# Nanobody design against a bacterial PAS domain-containing protein

Target, a PAS domain-containing protein: MDKQEIIKAFHMMWDKFPEPIMLITKDRQIHAVNKKAASLGLNDQMKCSSIGSPEQHKGCLCNQAADTREAVYKAYEGQFGRAYGFWIPVEGAEEYIIHFGVGSTFEYPM

Starting nanobody, numbered sequentially along the chain: QVQLVESGGGLVQPGRSLRLSCAASGYTIGKLNLAWYRQAPGKQRELVASISSGGRTNYADSVKGRFTISRDNGKNTVYLQMNSLKPEDTAVYYCNVGTFLYWGQGTQVTVSS

All structures and effects on binding described here are computer predictions, not laboratory measurements.

## 1. T99E/L101W

With T99E/L101W in CDR3, computed binding goes up. Binder E99 keeps the backbone hydrogen bond to target Q56, adds one to the backbone of Q79 and lies against G78, Q79 and S104. Where binder L101 met only target L40, tryptophan also reaches P20, L42, I51 and T105, hydrogen bonding to the last. In CDR1, binder N33 gains hydrogen bonds to the backbone of target S104 and T105, though a few contacts elsewhere lapse. Broader coverage probably helps, but neither swap can be credited alone. This mutant becomes the baseline.

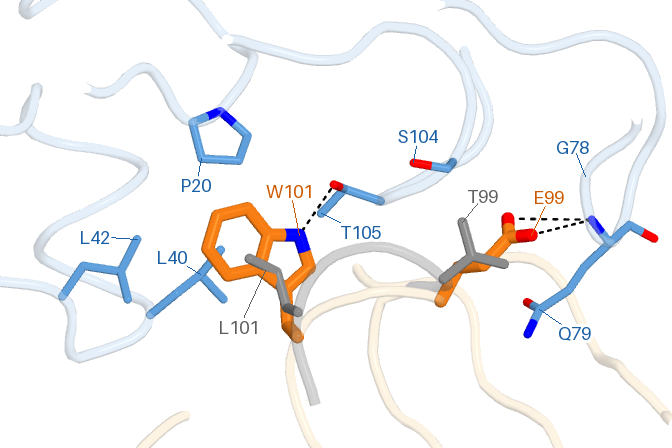
T99E/L101W near target P20, L40, L42, Q79, S104 and T105, with old side chains gray, new ones orange and target residues blue. These views use one predicted model apiece and draw its polar contacts as dashes; the discussion ignores those that don't recur across predictions.

## 2. G98A/W101F

Computed binding goes down sharply for G98A/W101F, and the model cannot place the mutant reliably. In the baseline, binder G98 grazes target S104 and T105, while W101 covers the hydrophobic patch around target L40. Alanine may crowd a tight spot in CDR3, and phenylalanine cannot donate tryptophan's hydrogen bond, but their effects are not separated.

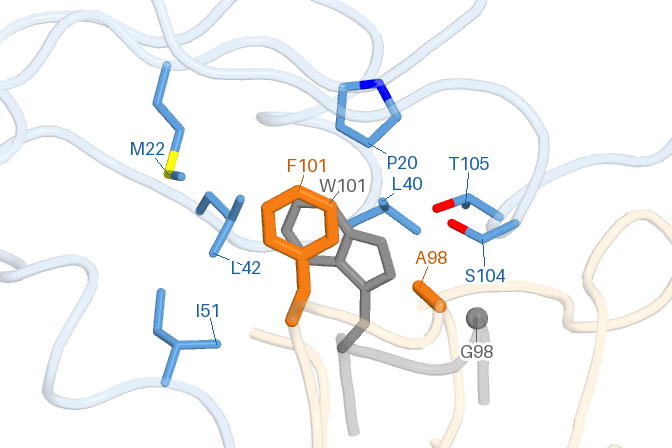
G98A/W101F with target P20, L40, L42, I51, S104 and T105.

## 3. S53F

S53F, in CDR2, sends computed binding far down. The binder's serine rests against target F106 and hydrogen bonds to the backbone of E107. Phenylalanine loses both interactions and only brushes E107, and a new contact between binder L32 and target F106 does not compensate. The site seems to need a small polar group, despite its aromatic neighbor.

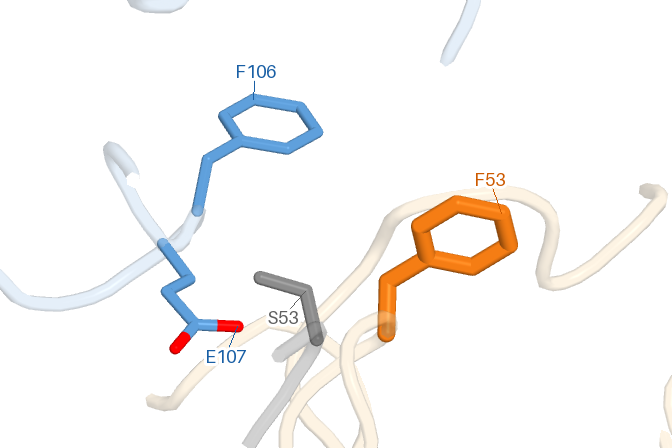
S53F beside target F106 and E107.

## 4. G98Y/Y102N

The CDR3 pair G98Y/Y102N takes computed binding down steeply, leaving no trustworthy complex. Tyrosine adds a large ring where the binder's glycine sits close to target S104 and T105. Asparagine replaces binder Y102, which lies against target L40 and hydrogen bonds to its backbone. Either crowding or lost hydrophobic contact could be responsible.

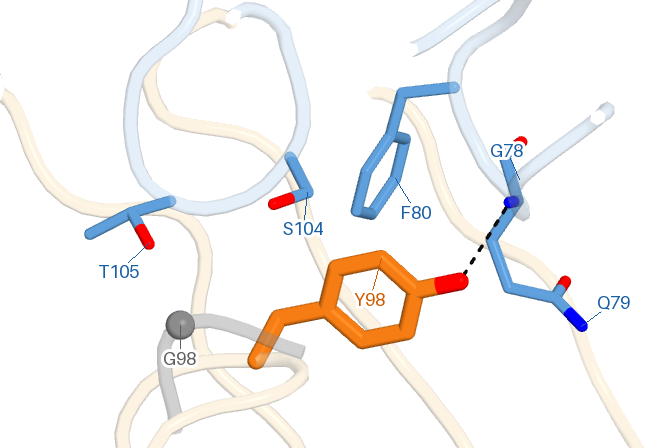
G98Y with target Q79, F80, S104 and T105.

## 5. Y27I/S53R

For Y27I/S53R, computed binding goes down by a wide margin and the docking is uncertain. Binder Y27, in CDR1, only skims target S39 in this baseline. Arginine at binder position 53 might seem a match for the acidic target E107, but the serine bonds to that residue's backbone, a role a long side chain may fill poorly. The swap at 27 could also contribute.

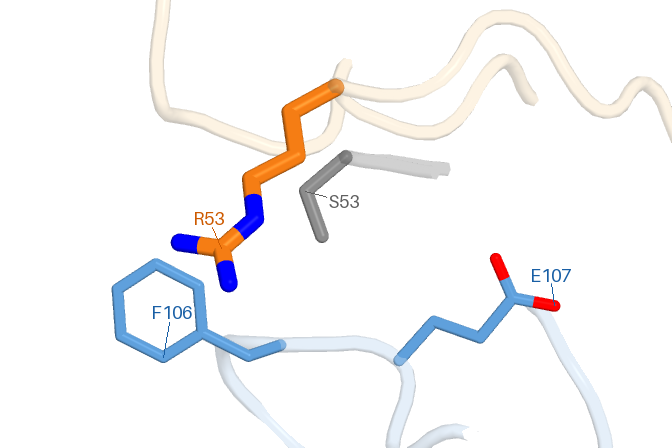
S53R next to target F106 and E107.

## 6. L32I/Y102M

Computed binding goes down with L32I/Y102M. Binder residue 32, in CDR1, shifts from target L40 to T105 and F106. Methionine at 102 hardly reaches L40 and loses the tyrosine's hydrogen bond. Binder Y27 moves onto target S39 and L40, but binder N33 and S53 both lose their bonds to the target's E107 backbone. Even swaps that stay hydrophobic appear able to unsettle neighboring polar contacts.

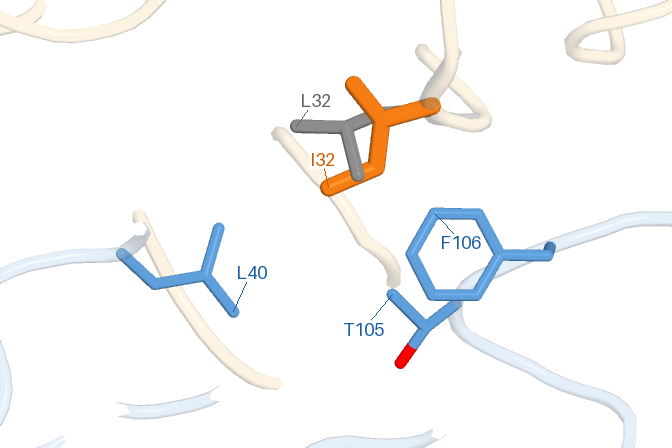
L32I among target L40, T105 and F106.

## 7. G54L

G54L drives computed binding up substantially. The binder's CDR2 glycine scarcely meets target E107, whereas leucine lies against both E107 and P109. Binder Y27 also regains contact with target L40. The leucine probably fills unused space at the edge of the interface, burying nonpolar surface against the proline ring. It joins T99E/L101W in the new baseline.

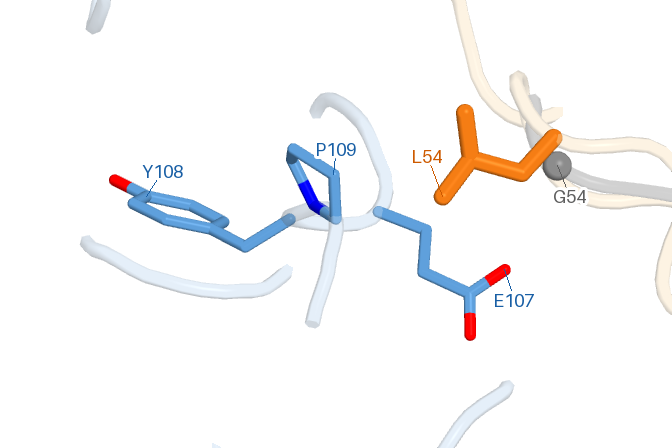
G54L alongside target E107, Y108 and P109.

## 8. W101T

Under W101T, computed binding goes down heavily. Threonine retains a backbone-to-backbone hydrogen bond with target G52 but gives up tryptophan's contacts with P20, L40, L42, I51 and T105. The adjacent binder F100 also leaves target Q56, Y76 and S104 for P20. A short, polar, branched side chain seems unable to reach L40 or keep this part of CDR3 seated.

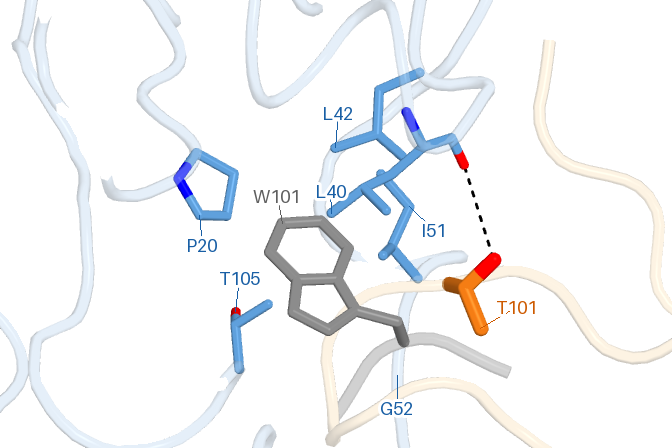
W101T with target P20, L40, L42, I51, G52 and T105.

## 9. Y27R/A35V

Y27R/A35V brings computed binding a long way down, with no dependable placement on the target. In the baseline's CDR1, Y27 leans on target L40 and A35 is just within reach of target Q79. Arginine puts a charge beside a hydrophobic residue, and valine adds bulk near Q79. Either is a plausible cause.

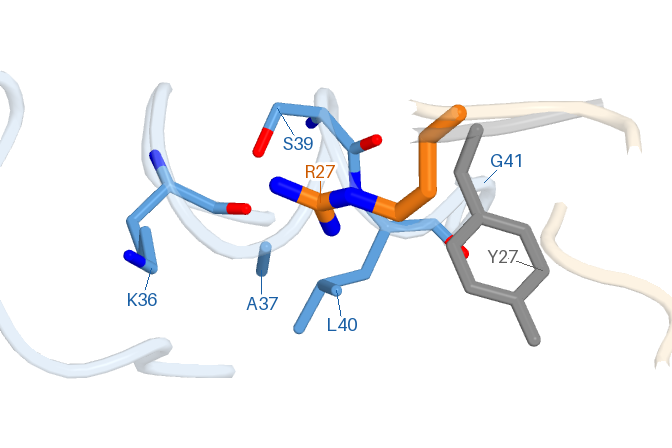
Y27R, laid onto the earlier design's pose, near target K36, S39, L40 and G41.

## 10. F100G

Computed binding goes down markedly with F100G. The binder's CDR3 phenylalanine nestles against target Q56, Y76 and S104, while glycine offers only a backbone hydrogen bond to Q56. Binder Y102 also loses its packing against target L40. Removing the ring likely leaves a gap and loosens the loop.

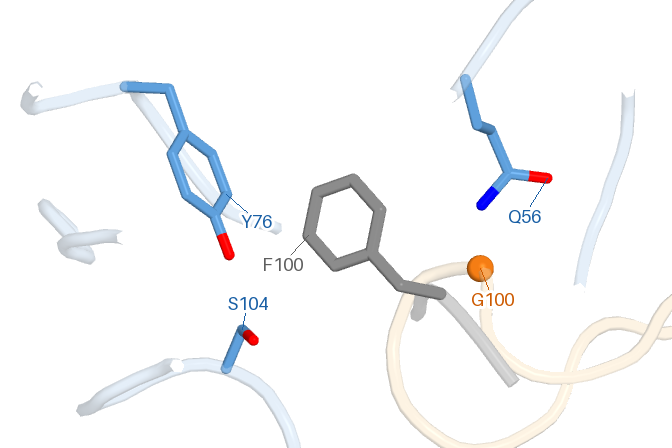
F100G with target Q56, Y76 and S104.

## 11. S53I

With S53I, computed binding goes down severely and the model settles on no convincing arrangement. Isoleucine is bulkier than the binder's serine and has no hydroxyl to offer the backbone of target E107. Together with the phenylalanine and arginine mutants, this suggests that the space beside target F106 suits a small hydrogen-bonding residue.

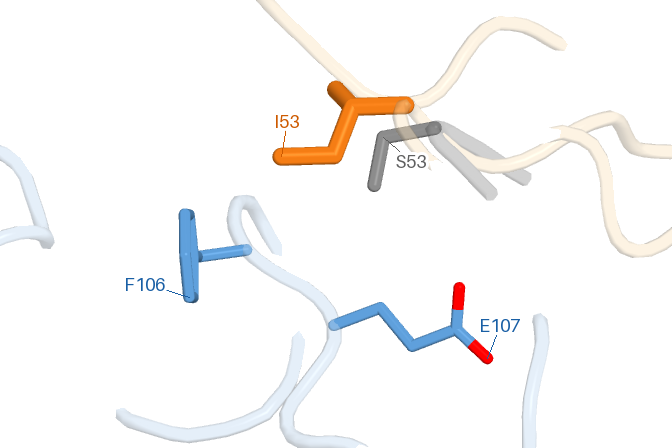
S53I beside target F106 and E107.

## 12. Y27S/Y102K

The double swap Y27S/Y102K pushes computed binding far down. Binder S27 makes no lasting target contact, and K102 still touches target L40 but lacks the tyrosine's hydrogen bond to its backbone. Binder L32 also leaves L40, while binder S52 and N58 slip off target F80. New contacts from the binder's N-terminus do not make up for this. The tyrosines may jointly help hold the binder around L40.

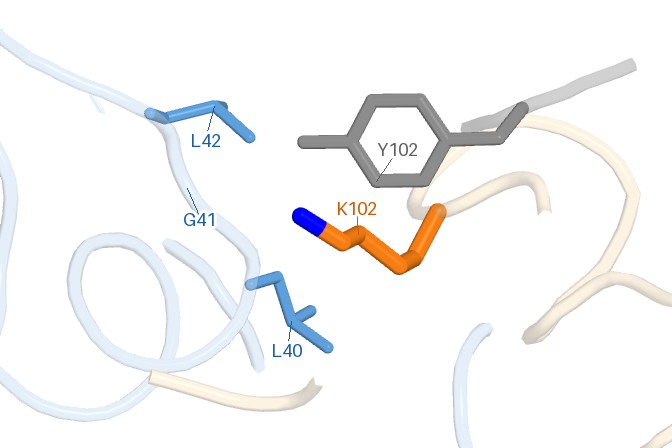
Y102K near target L40, G41 and L42.

## 13. I51V/W101L

I51V/W101L moves computed binding up. Binder residue 51, in CDR2, has only marginal contact with target F80 before and after. The restored leucine at binder position 101 keeps target L40 and the backbone bond to G52, but drops P20, L42, I51 and T105. Binder framework residue W103 gains contact with target S53.

The contacts do not explain the gain, and neither swap is isolated. Tryptophan's wider reach is evidently dispensable here, and comparison with threonine suggests that hydrophobic contact with L40 matters more. The baseline now carries I51V, G54L and T99E.

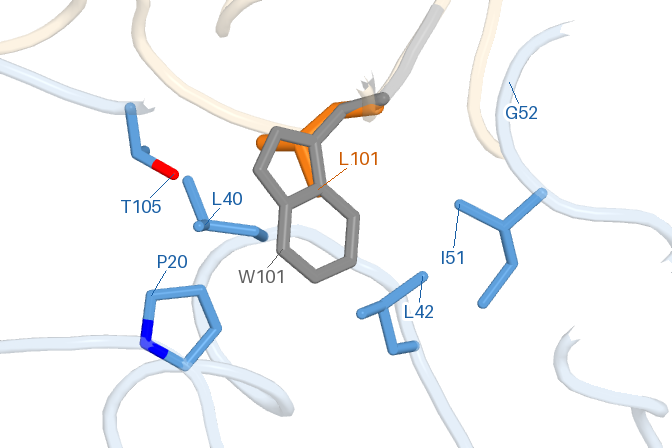
W101L with target P20, L40, L42, I51, G52 and T105.

## 14. G98N

For G98N, computed binding goes down a great deal. Asparagine makes fuller contact with target S104 and T105 than glycine does, and hydrogen bonds to T105. However, binder E99 loses target S104, and binder W103 loses target S53. Since the alanine and tyrosine mutants also fare poorly, CDR3 may depend on glycine's small size or backbone freedom here.

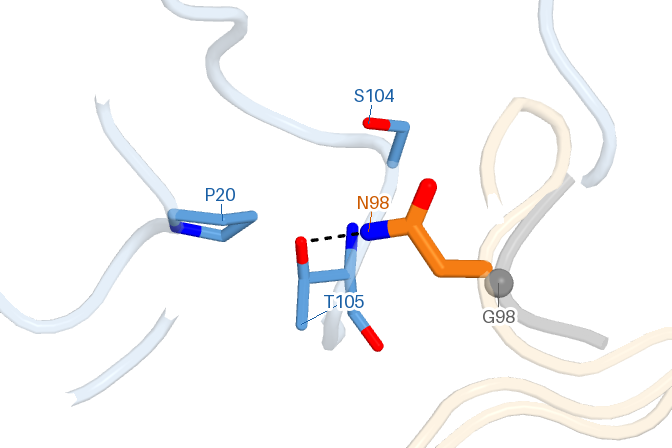
G98N near target P20, S104 and T105.

## 15. L32F/A35P

Computed binding goes down strongly when CDR1 receives L32F/A35P. Binder F32 keeps target L40 and adds K36 and T105, while P35 presses more closely on target Q79. That glutamine gains a hydrogen bond from binder S50 but loses those from binder Y37 and N96. Disturbing this network, perhaps through proline's constrained backbone, may outweigh the added packing.

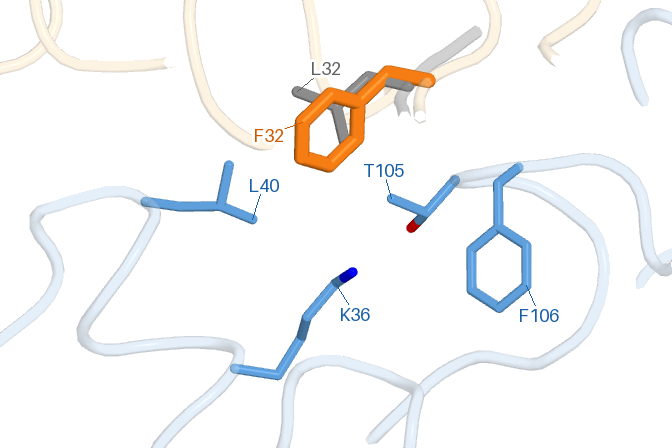
L32F among target K36, L40, T105 and F106.

## 16. S50T/N58F

The CDR2 swaps S50T/N58F take computed binding down. Threonine preserves the serine's contact with target F80 and adds Q79. Phenylalanine makes no stable target contact, whereas binder N58 touches F80 and hydrogen bonds to the backbone of Q79. Losing the asparagine's interactions is the likelier cause, though it is not tested alone.

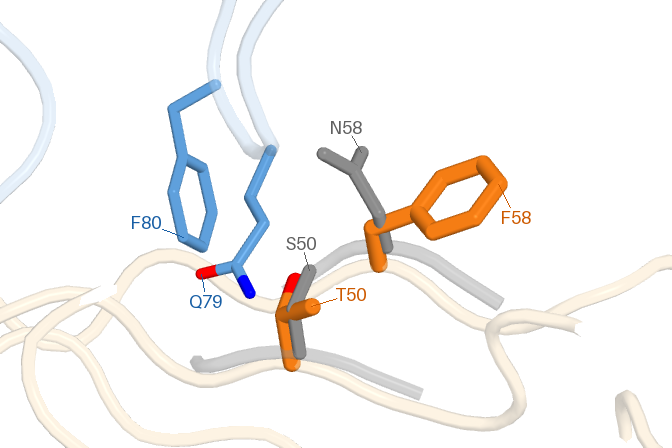
S50T/N58F with target Q79 and F80.

## 17. R56D/F100L

With R56D/F100L, computed binding goes down drastically and the predicted complex is unreliable. Binder R56, in CDR2, lies against target F80, hydrogen bonds to its backbone and forms a salt bridge with E107. Aspartate would put a like charge near that glutamate. Leucine at binder position 100 may also fill the space by target Q56, Y76 and S104 less well than an aromatic ring.

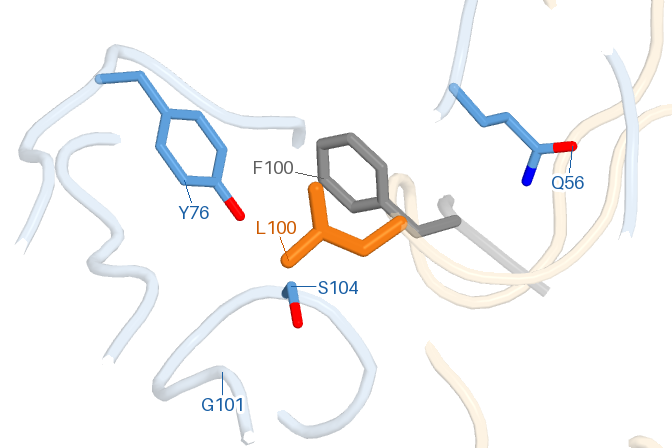
F100L near target Q56, Y76, G101 and S104.

## 18. N33P

N33P sends computed binding steeply down, and no credible docking emerges. Binder N33 touches target F80, T105 and F106 and hydrogen bonds to the backbone of S104, T105 and E107. Proline has neither the side-chain amide nor a backbone NH, so it probably dismantles this CDR1 network.

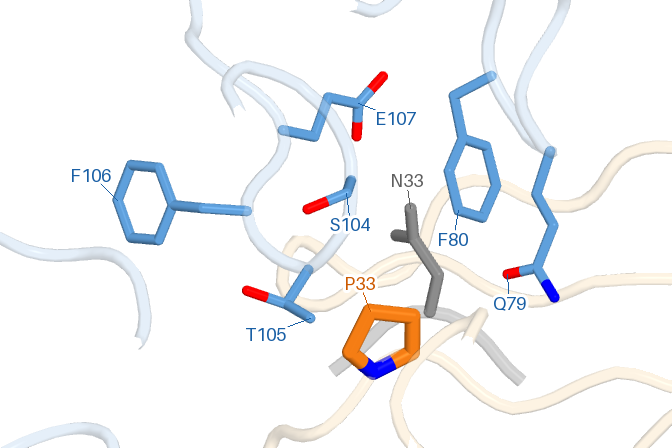
N33P with target F80, S104, T105, F106 and E107.

## The final design

The best design is mutant 13, which differs from the start by I51V/G54L/T99E. Its computed binding is far higher, and its interface is predicted with confidence.

Final sequence: QVQLVESGGGLVQPGRSLRLSCAASGYTIGKLNLAWYRQAPGKQRELVASVSSLGRTNYADSVKGRFTISRDNGKNTVYLQMNSLKPEDTAVYYCNVGEFLYWGQGTQVTVSS

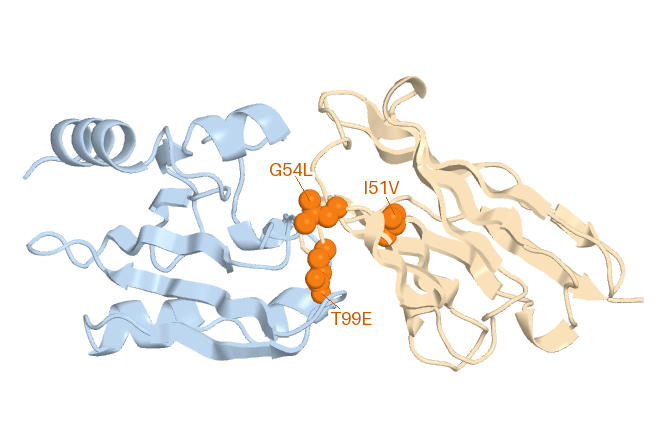
The whole final complex, with the target pale blue, the binder pale orange and side chains that differ from the start shown as orange spheres.

## What this target wants from a binder

Along the target's S104 to P109 loop, the predictions favor compact polar residues that bond to the backbone, namely binder N33 and S53, with S52 and a positive R56 facing E107. Leucine at binder position 54 extends the interface to P109 and is the only single swap that improves computed binding.

Around target L40, they favor hydrophobic cover from binder Y27, L32, Y102 and a leucine or tryptophan at 101. Binder F100 supplies an aromatic ring against target Q56, Y76 and S104, with W103 nearby at target G52 and Q56. Target Q79 appears to want hydrogen-bonding partners, supplied by binder Y37, N58, N96 and E99, although several of these roles rest only on contacts or paired swaps.

The predictions argue against bulk at binder position 53, any side chain at 98, proline at 33, glycine at 100 and threonine at 101. Paired swaps also suggest caution with an acid at 56, proline at 35 and replacement of either tyrosine beside target L40. Added contacts appear to help only when the existing hydrogen-bond networks and the seating of CDR3 are preserved.